Student: The target is a carboxypeptidase regulatory-like domain-containing protein from a Candidatus Rokubacteria bacterium.

Its sequence is: MIQHRHLVTLGAAACVALSLGTAWGAELRGRMTLASGQPAANEAIQLKDKEIGRTDGAGAYLLNLPAGKHTLTVKGQPVDVQVSPNGSRQDVRLK

The starting design, an 86-residue minibinder, is: DDDDFEFEFRRSEAGDMIKLAARRRREDGVDIYLAYAFREDDGVHVRFFTPKYITRIITPEEFDRYFRDPEAFRRLFLEVLREALQ

Structure prediction before any mutation:
């Protein structure tokens, strides 16, 4: 069960949801690959123990995040990302 | 059923992305869900930020249609929302 406040209920991917009053952060998109070079397909992307997005079968992802630095968790690994106010692309290779 | 979603549609400045927010007021708060369609090197990706993440690949022609006609994209998102919220 997902715990949520009564003021705003956001879908999982809109975890900017922790920020009341706005639907729109900045976009971060790209590809995630395994150490082997193969796509990191269908992987959960977490921020602070909460799933905020997933890669697809080709390893592609898009997240809605506040601008700034964040540390995501993917496959149990920390992934540092930088999000510009106008949107960013960052390709990630997992270890 | 029922749904009293209000929609906000935006296009990116580069013209490579469209974004749609769906808001629904409830007694105990506000539901907000997001949808994106965006061009990539392998096709146009659509992502629905609903209780379960849903992804699709669409053609450039479908993207152009949704880009020109926000109501078409809204109808797609509403169908997806009904399924995801069951």
């Amino acid at each position: 069960m997902i715990q949520h406040r009564h003021l705003v209920t956001l879908g999982a991917a809109a975890c900017v949801a922790l920020s009341l009053g706005t639907a729109w952060g900045a976009e971060l998109r790209g590809r995630m690959t395994l150490a082997s070079g193969q796509p990191a397909a269908n992987e959960a992307i977490q921020l602070k123990d909460k799933e905020i997005g997933r890669t697809d079968g080709a390893g592609a992802y898009l997240l809605n995040l506040p601008a700034g630095k964040h540390t995501l968790t993917v496959k149990g690994q920390p992934v540092d990302v930088q999000v510009s106010p106008n949107g960013s692309r960052q390709d990630v290779r997992l270890k | 059923d029922d749904d009293d979603f209000e929609f906000e549609f935006r296009r990116s400045e580069a013209g490579d992305m469209i974004k749609l927010a769906a808001r629904r007021r409830r007694e105990d708060g506000v539901d907000i869900y997001l949808a994106y369609a965006f061009r990539e090197d392998d096709g146009v990706h659509v992502r629905f930020f609903t209780p379960k993440y849903i992804t699709r690949i669409i053609t450039p022609e479908e993207f152009d249609r949704y880009f020109r006609d926000p109501e078409a994209f809204r109808r797609l998102f509403l169908e997806v929302l009904r399924e995801a919220l069951q």

How does it sit on the target?

Tutor: The binder's third strand pairs backbone to backbone with target L7, T9 and G11, through V30 and I32. Binder E8, R10, K19, A21 and L34 surround target W24, while binder Y36, F38 and F49 cover target L62. Acidic binder residues meet target R29 and R31, and binder K19 and R47 form salt bridges with target E27 and D56, respectively.

All structures and outcomes here are computed, with no assay behind them. Each variant is compared with the parent sequence, meaning the best binder so far.

Student: What happens with E8->Q? Binder E8 lies against target W24 and hydrogen-bonds to it.

Tutor: The variant ranks far lower, and the prediction cannot place it reliably. Glutamine keeps roughly the shape while removing the charge, but without a dependable pose, the contacts cannot explain the drop.

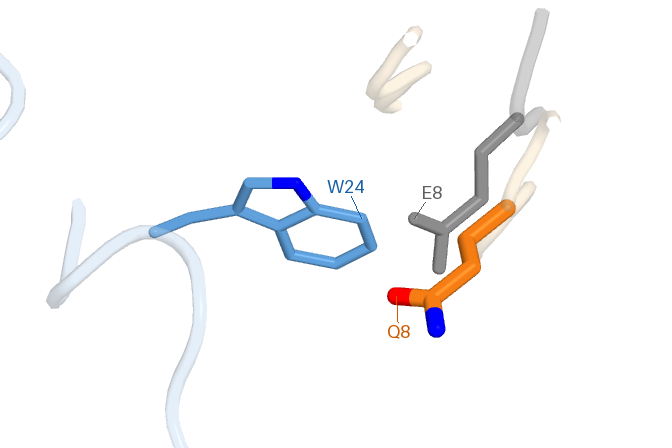
E8->Q beside target W24, with the old side chain gray, the new one orange and target residues blue. Dashes in these pictures mark polar contacts in a single prediction; the text counts only contacts that most of the models share.

Student: And F38->L? That third-strand phenylalanine rests on target R29 and L62.

Tutor: It ranks far lower too. Leucine keeps target R29 but loses L62, and binder E40 loses its salt bridges to target R29 and R89. In this background, the smaller side chain may leave the patch poorly filled.

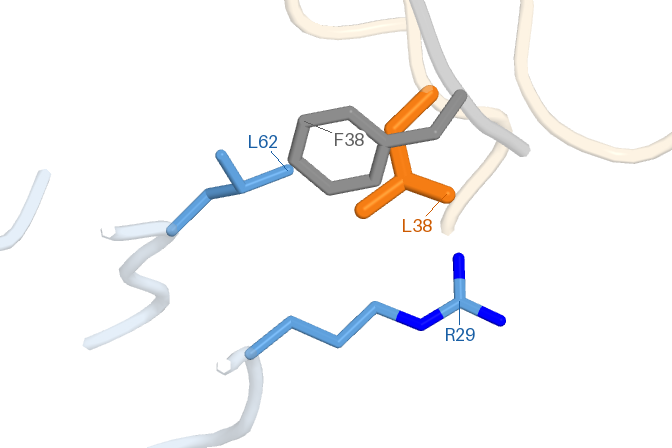
F38->L with target R29 and L62.

Student: Binder D42, in a loop, forms a salt bridge with target R31. What does D42->Y do?

Tutor: It drops the design far down the ranking. Tyrosine lies against target R31 and A60 and hydrogen-bonds to the backbone of G30, but the pose shifts and binder D41 also loses its bridge to R31. The new packing probably cannot repay the lost charge pairing.

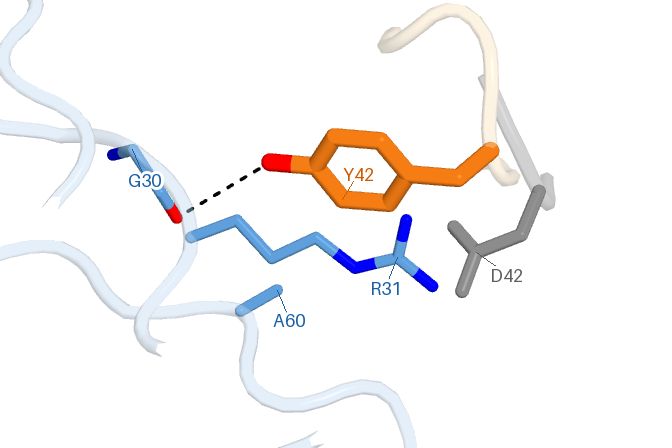
D42->Y with target G30, R31 and A60, the old binder overlaid on the new pose.

Student: What about K19->L? This second-strand lysine touches target W24 and pairs with E27.

Tutor: That ranks far lower, with no trustworthy pose. Lysine likely does two jobs here, laying its hydrocarbon stem against the tryptophan and offering its charged tip to the glutamate. Leucine could do only the first.

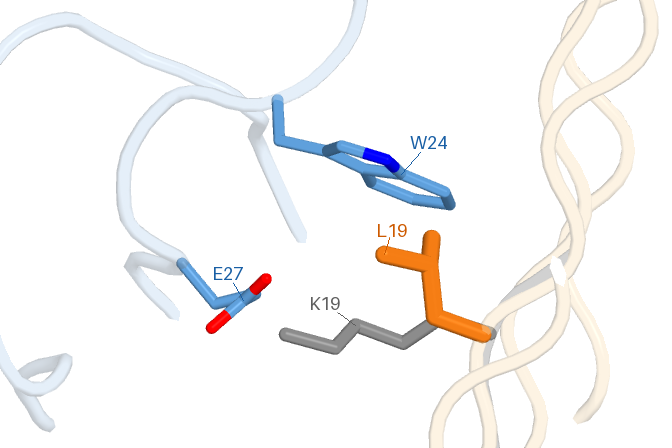
K19->L overlaid on the earlier pose, with target W24 and E27.

Student: Suppose F38->L comes with Y53->F. Binder F38 covers target R29 and L62, while loop residue Y53 touches target A12 and E51 through R54, hydrogen-bonding to that stretch's backbone.

Tutor: The pair ranks lower. Binder L38 again misses target L62, and F53 meets target A13, E51, I52 and G53 without the hydrogen bonds. The fall is smaller than with F38->L alone, suggesting that Y53->F offsets some of the cost.

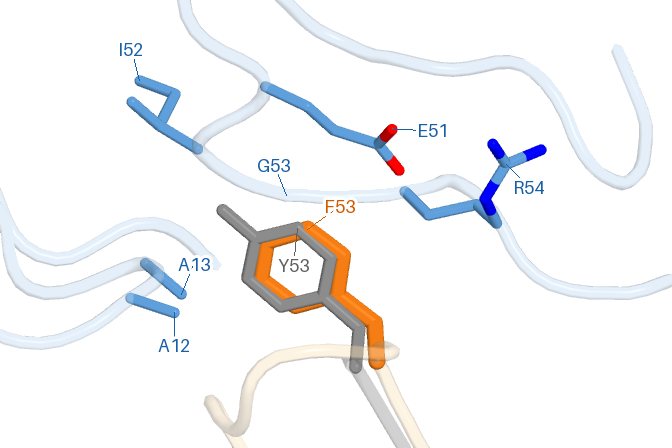
Y53->F with target A12, A13 and E51 through R54.

Student: How does R47->K fare? On the fourth strand, binder R47 pairs with target D56, touches Y61 and hydrogen-bonds to the backbones of R54 and A60.

Tutor: It ranks higher and becomes the parent sequence. Lysine keeps all those contacts, and binder E40 gains a salt bridge to target R31. A slimmer side chain may fit more easily, though the contacts at position 47 do not explain the gain.

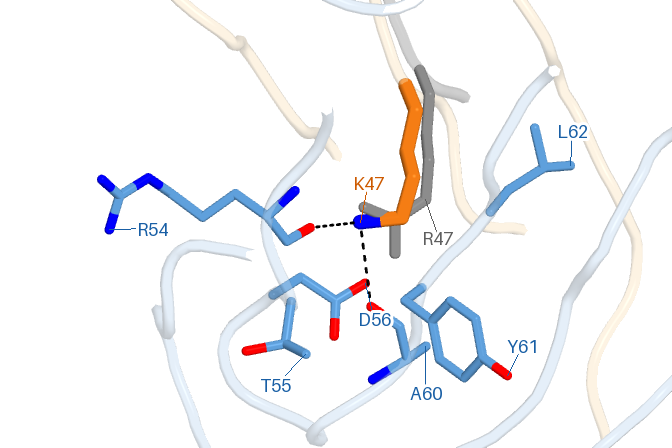
R47->K with target R54, D56, A60 and Y61.

Student: And Y53->F alone? Binder Y53 now touches target E51, I52 and G53, with a hydrogen bond to the E51 backbone.

Tutor: This ranks higher and is carried forward with K47. Phenylalanine gives up the hydrogen bond, keeps the packing and also reaches target A12, A13 and R54. Perhaps shedding the hydroxyl frees the side chain to settle more comfortably.

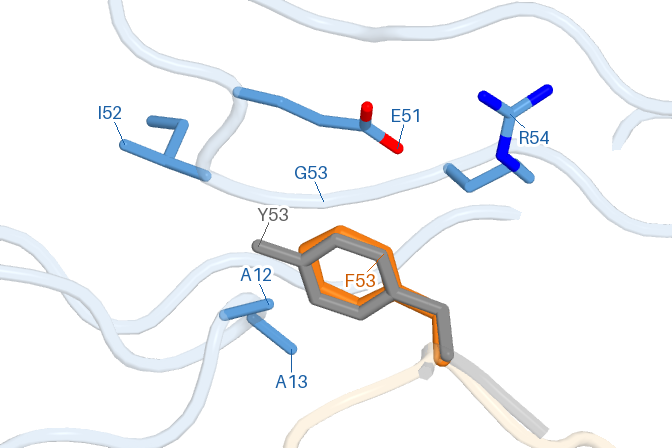
Y53->F among target A12, A13 and E51 through R54.

Student: What about I18->L with K47->F? Binder I18 has no lasting target contact, while K47 still engages target R54, D56, A60 and Y61.

Tutor: Together they rank higher, and both enter the parent sequence. Binder F47 lies against target D56, A60, Y61 and L62, and binder Y36 gains a hydrogen bond to target N64. Nonpolar packing plausibly outweighs the lost salt bridges, including those from binder E40 to target R29 and binder D41 to target R31. Binder L18 makes no steady contact, but its contribution cannot be separated out.

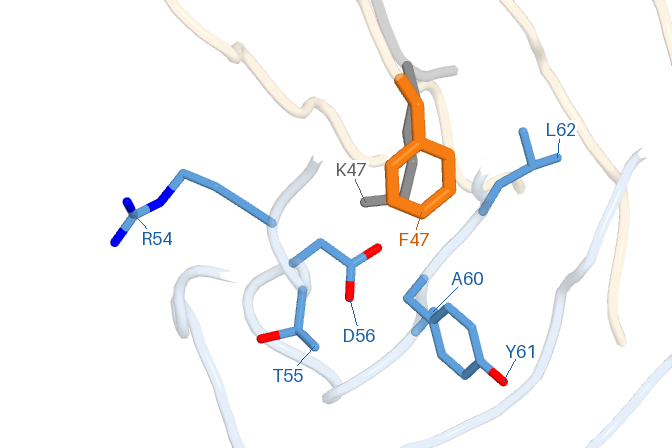
K47->F with target D56, A60, Y61 and L62.

Student: How do G29->P and F49->Y do together? Binder G29 has no regular target partner, and F49 rests on target L62.

Tutor: They rank lower. Tyrosine adds target L20 and a hydrogen bond to the L62 backbone, but the pose moves, and binder E8, R10 and K19 lose their packing against target W24. Proline gains no contact and may distort the third strand, so either substitution could be responsible.

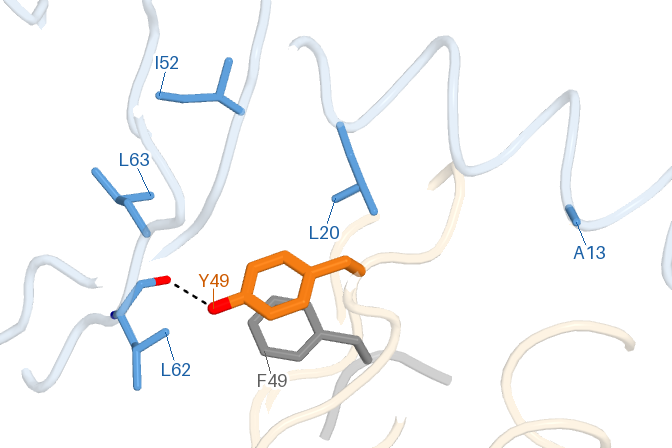
F49->Y with target A13, L20, I52, L62 and L63.

Student: Consider M17->L, F38->L and K52->G. Binder M17 touches target R29, F38 touches target R29 and L62, and binder K52 sits in a loop without steady contact.

Tutor: The combination ranks higher, and all three are kept. Binder L17 packs against target E27 and L62, binder L38 retains target R29, and binder G52 grazes target R54. L17 may supply the cover that L38 gives up, which would explain why F38->L is tolerated here, but no single substitution can take the credit.

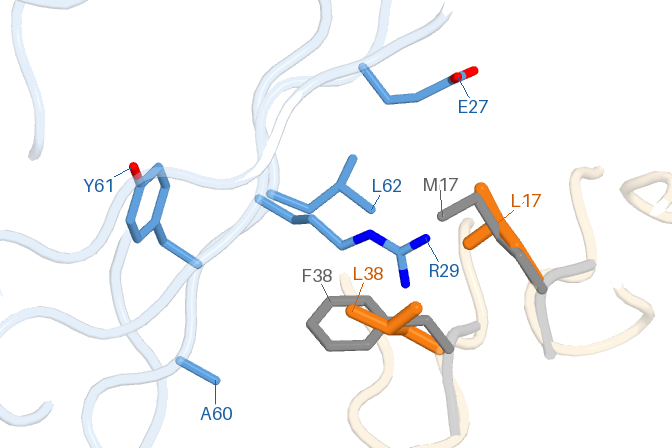
F38->L and M17->L with target E27, R29 and L62.

Student: Binder E8 still touches and hydrogen-bonds to target W24. What does E8->A do?

Tutor: The ranking hardly moves, so the parent sequence stays. Alanine contacts target L20 and W24, and binder R23 also reaches L20. The hydrogen bond and charge appear dispensable in this background, leaving the earlier glutamine result unexplained.

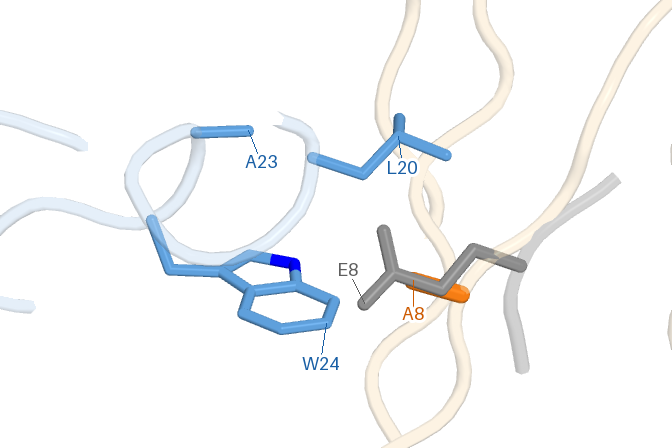
E8->A with target L20, A23 and W24.

Student: And D28->E, in a binder loop that only brushes target H4, H6 and L7?

Tutor: It ranks about the same and is not kept. Glutamate makes no persistent contact, so those light touches probably contribute little.

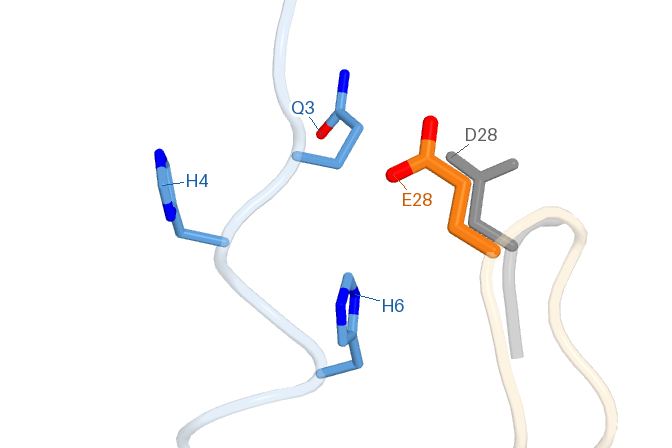
D28->E near target Q3, H4 and H6.

Student: What about L17->R with E40->L? Binder L17 covers target E27 and L62, and binder E40 pairs with target R31.

Tutor: This variant ranks lower. Arginine forms a salt bridge with target E27 but sits near the positive R29, which loses its bridge to binder D16. Binder L40 only skims target R29, R31 and A60. Repulsion, lost packing and lost charge pairing could all contribute.

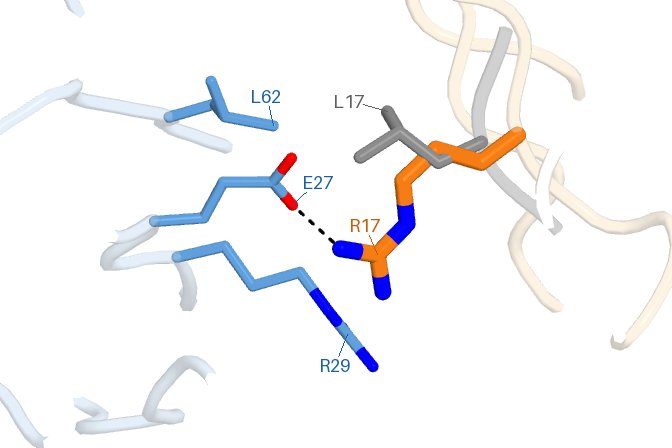
L17->R with target E27, R29 and L62.

Student: Binder Y36 touches target W24, E27, L62 and N64, hydrogen-bonding to N64. How does Y36->F compare?

Tutor: It comes out about level, and tyrosine stays. Phenylalanine preserves the packing without the hydrogen bond, which suggests that the hydroxyl adds little.

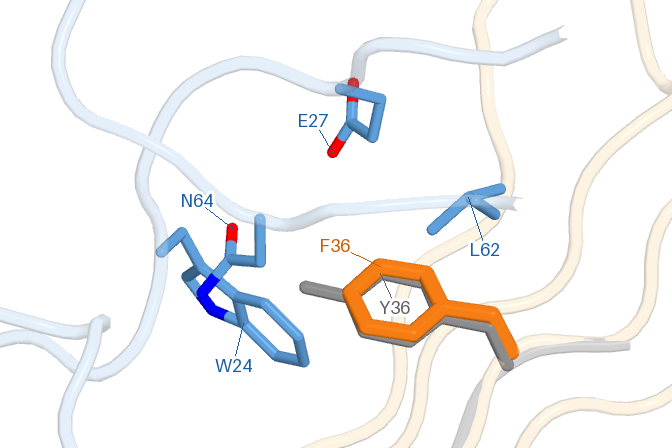
Y36->F with target W24, E27, L62 and N64.

Student: What of R10->K plus L20->F? Binder R10 lies against target W24, which binder L20 only just reaches.

Tutor: There is little change in rank, and neither is adopted. Each new residue meets W24 much as the old one does, although binder E8 loses its hydrogen bond. Lysine's long stem can probably stand in for arginine's.

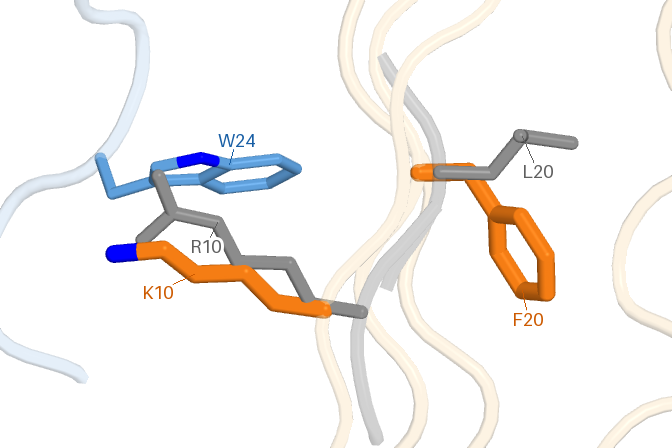
R10->K and L20->F beside target W24.

Student: And V30->W with H45->Y? Binder V30 pairs with the backbone of target L7 and T9. Binder H45 hydrogen-bonds to target R31 and D56 and touches A60.

Tutor: The result ranks far lower. Tryptophan loses the backbone pairing and merely brushes target H6 and V8 through L10. Tyrosine contacts target R31, D56 and A60 without histidine's hydrogen bonds. Both larger residues seem to disrupt polar contacts, and their effects cannot be told apart.

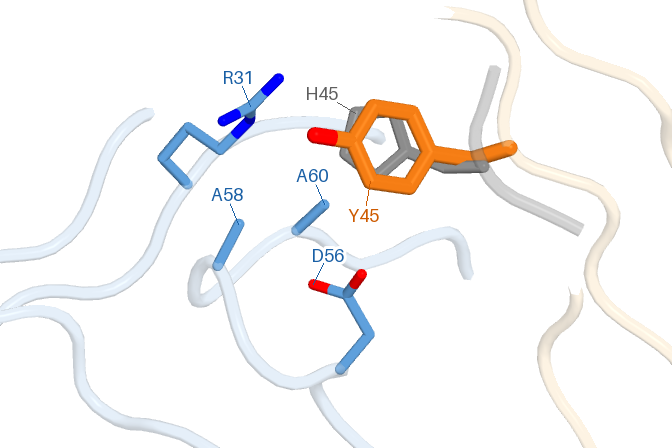
H45->Y with target R31, D56, A58 and A60.

Student: What does D28->G do, given that aspartate's faint contact with target H4, H6 and L7?

Tutor: It leaves the rank essentially unchanged and is not carried forward. Glycine just grazes target L7. As with glutamate, this suggests that the side chain matters little here.

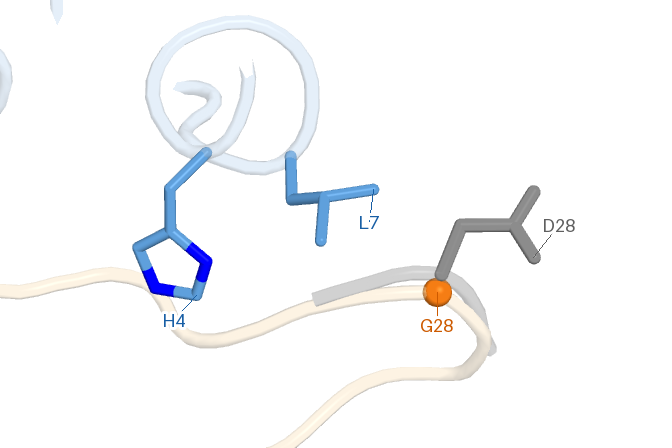
D28->G near target H4 and L7.

Student: How about F53->K? The binder's ring lies across target A12, A13 and E51 through R54.

Tutor: It roughly ties with the parent sequence, which keeps F53. Lysine holds on to target E51, I52 and G53, and binder F49 picks up I52. An aromatic ring therefore seems optional, perhaps because lysine's stem provides enough packing.

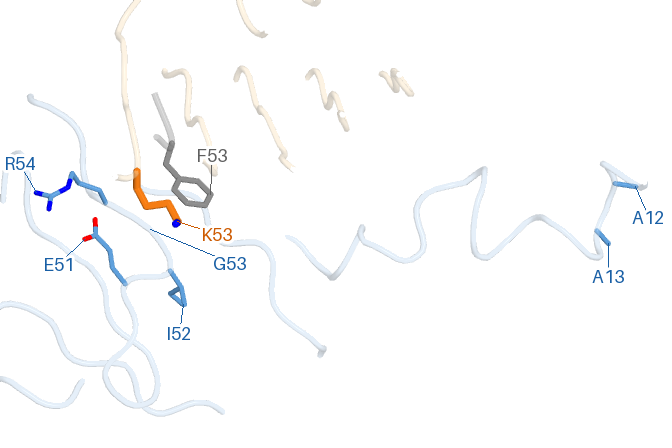
F53->K with target A12, A13 and E51 through R54.

Student: And D31->Y with L38->K? Binder D31 pairs with the backbone of target T9, and binder L38 rests on target R29.

Tutor: That pair ranks lower. Tyrosine loses the backbone bond and only glances off target A23, while lysine brings a positive charge beside R29. The pose shifts, and although binder E40 regains its bridge to R29, binder E8 and R10 leave target W24. Disturbed strand pairing and repulsion are both plausible causes.

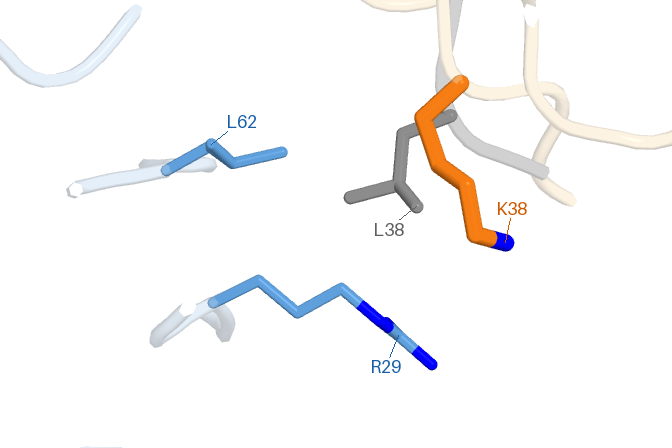
L38->K with target R29 and L62.

Student: Which design is best overall?

Tutor: The one carrying M17->L, I18->L, F38->L, R47->F (by way of lysine), K52->G and Y53->F. It ranks far higher than the start, and its interface is predicted with confidence.

Its sequence is: DDDDFEFEFRRSEAGDLLKLAARRRREDGVDIYLAYALREDDGVHVFFFTPGFITRIITPEEFDRYFRDPEAFRRLFLEVLREALQ

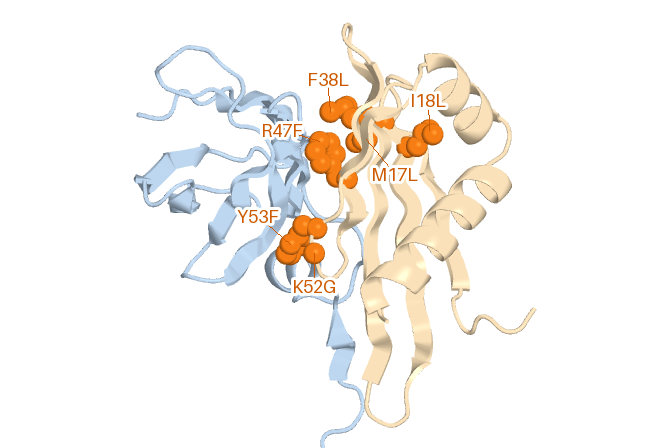
The final complex, with the target pale blue, the binder pale orange and side chains that differ from the start as orange spheres.

Student: So what does this target want from a binder?

Tutor: The predictions favor a strand at binder positions 30 to 32 that pairs with target L7, T9 and G11, along with nonpolar cover over target A60, Y61 and L62. Binder L17, Y36, F47 and F49 supply that cover. Position 36 accepts tyrosine or phenylalanine, whereas leucine at 38 appears in a higher-ranking variant only alongside L17 and G52. At 53, phenylalanine is preferred to tyrosine, and lysine does about as well as phenylalanine.

They also favor keeping target W24 enclosed, with binder K19 touching it while pairing with target E27. Nearby, binder position 10 tolerates lysine, and position 8 tolerates alanine in the final background, though glutamine fares badly in the starting one. Target R29 and R31 are best met by acidic residues at binder positions 16, 40 and 42, with binder H45 hydrogen-bonding to target R31 and D56.

The predictions disfavor trading binder K19 for leucine or D42 for tyrosine. Less certainly, because these substitutions come in pairs, they disfavor positive charges at 17 or 38 beside target R29, proline or bulky rings at binder positions 29 to 31, and tyrosine at 45 or 49.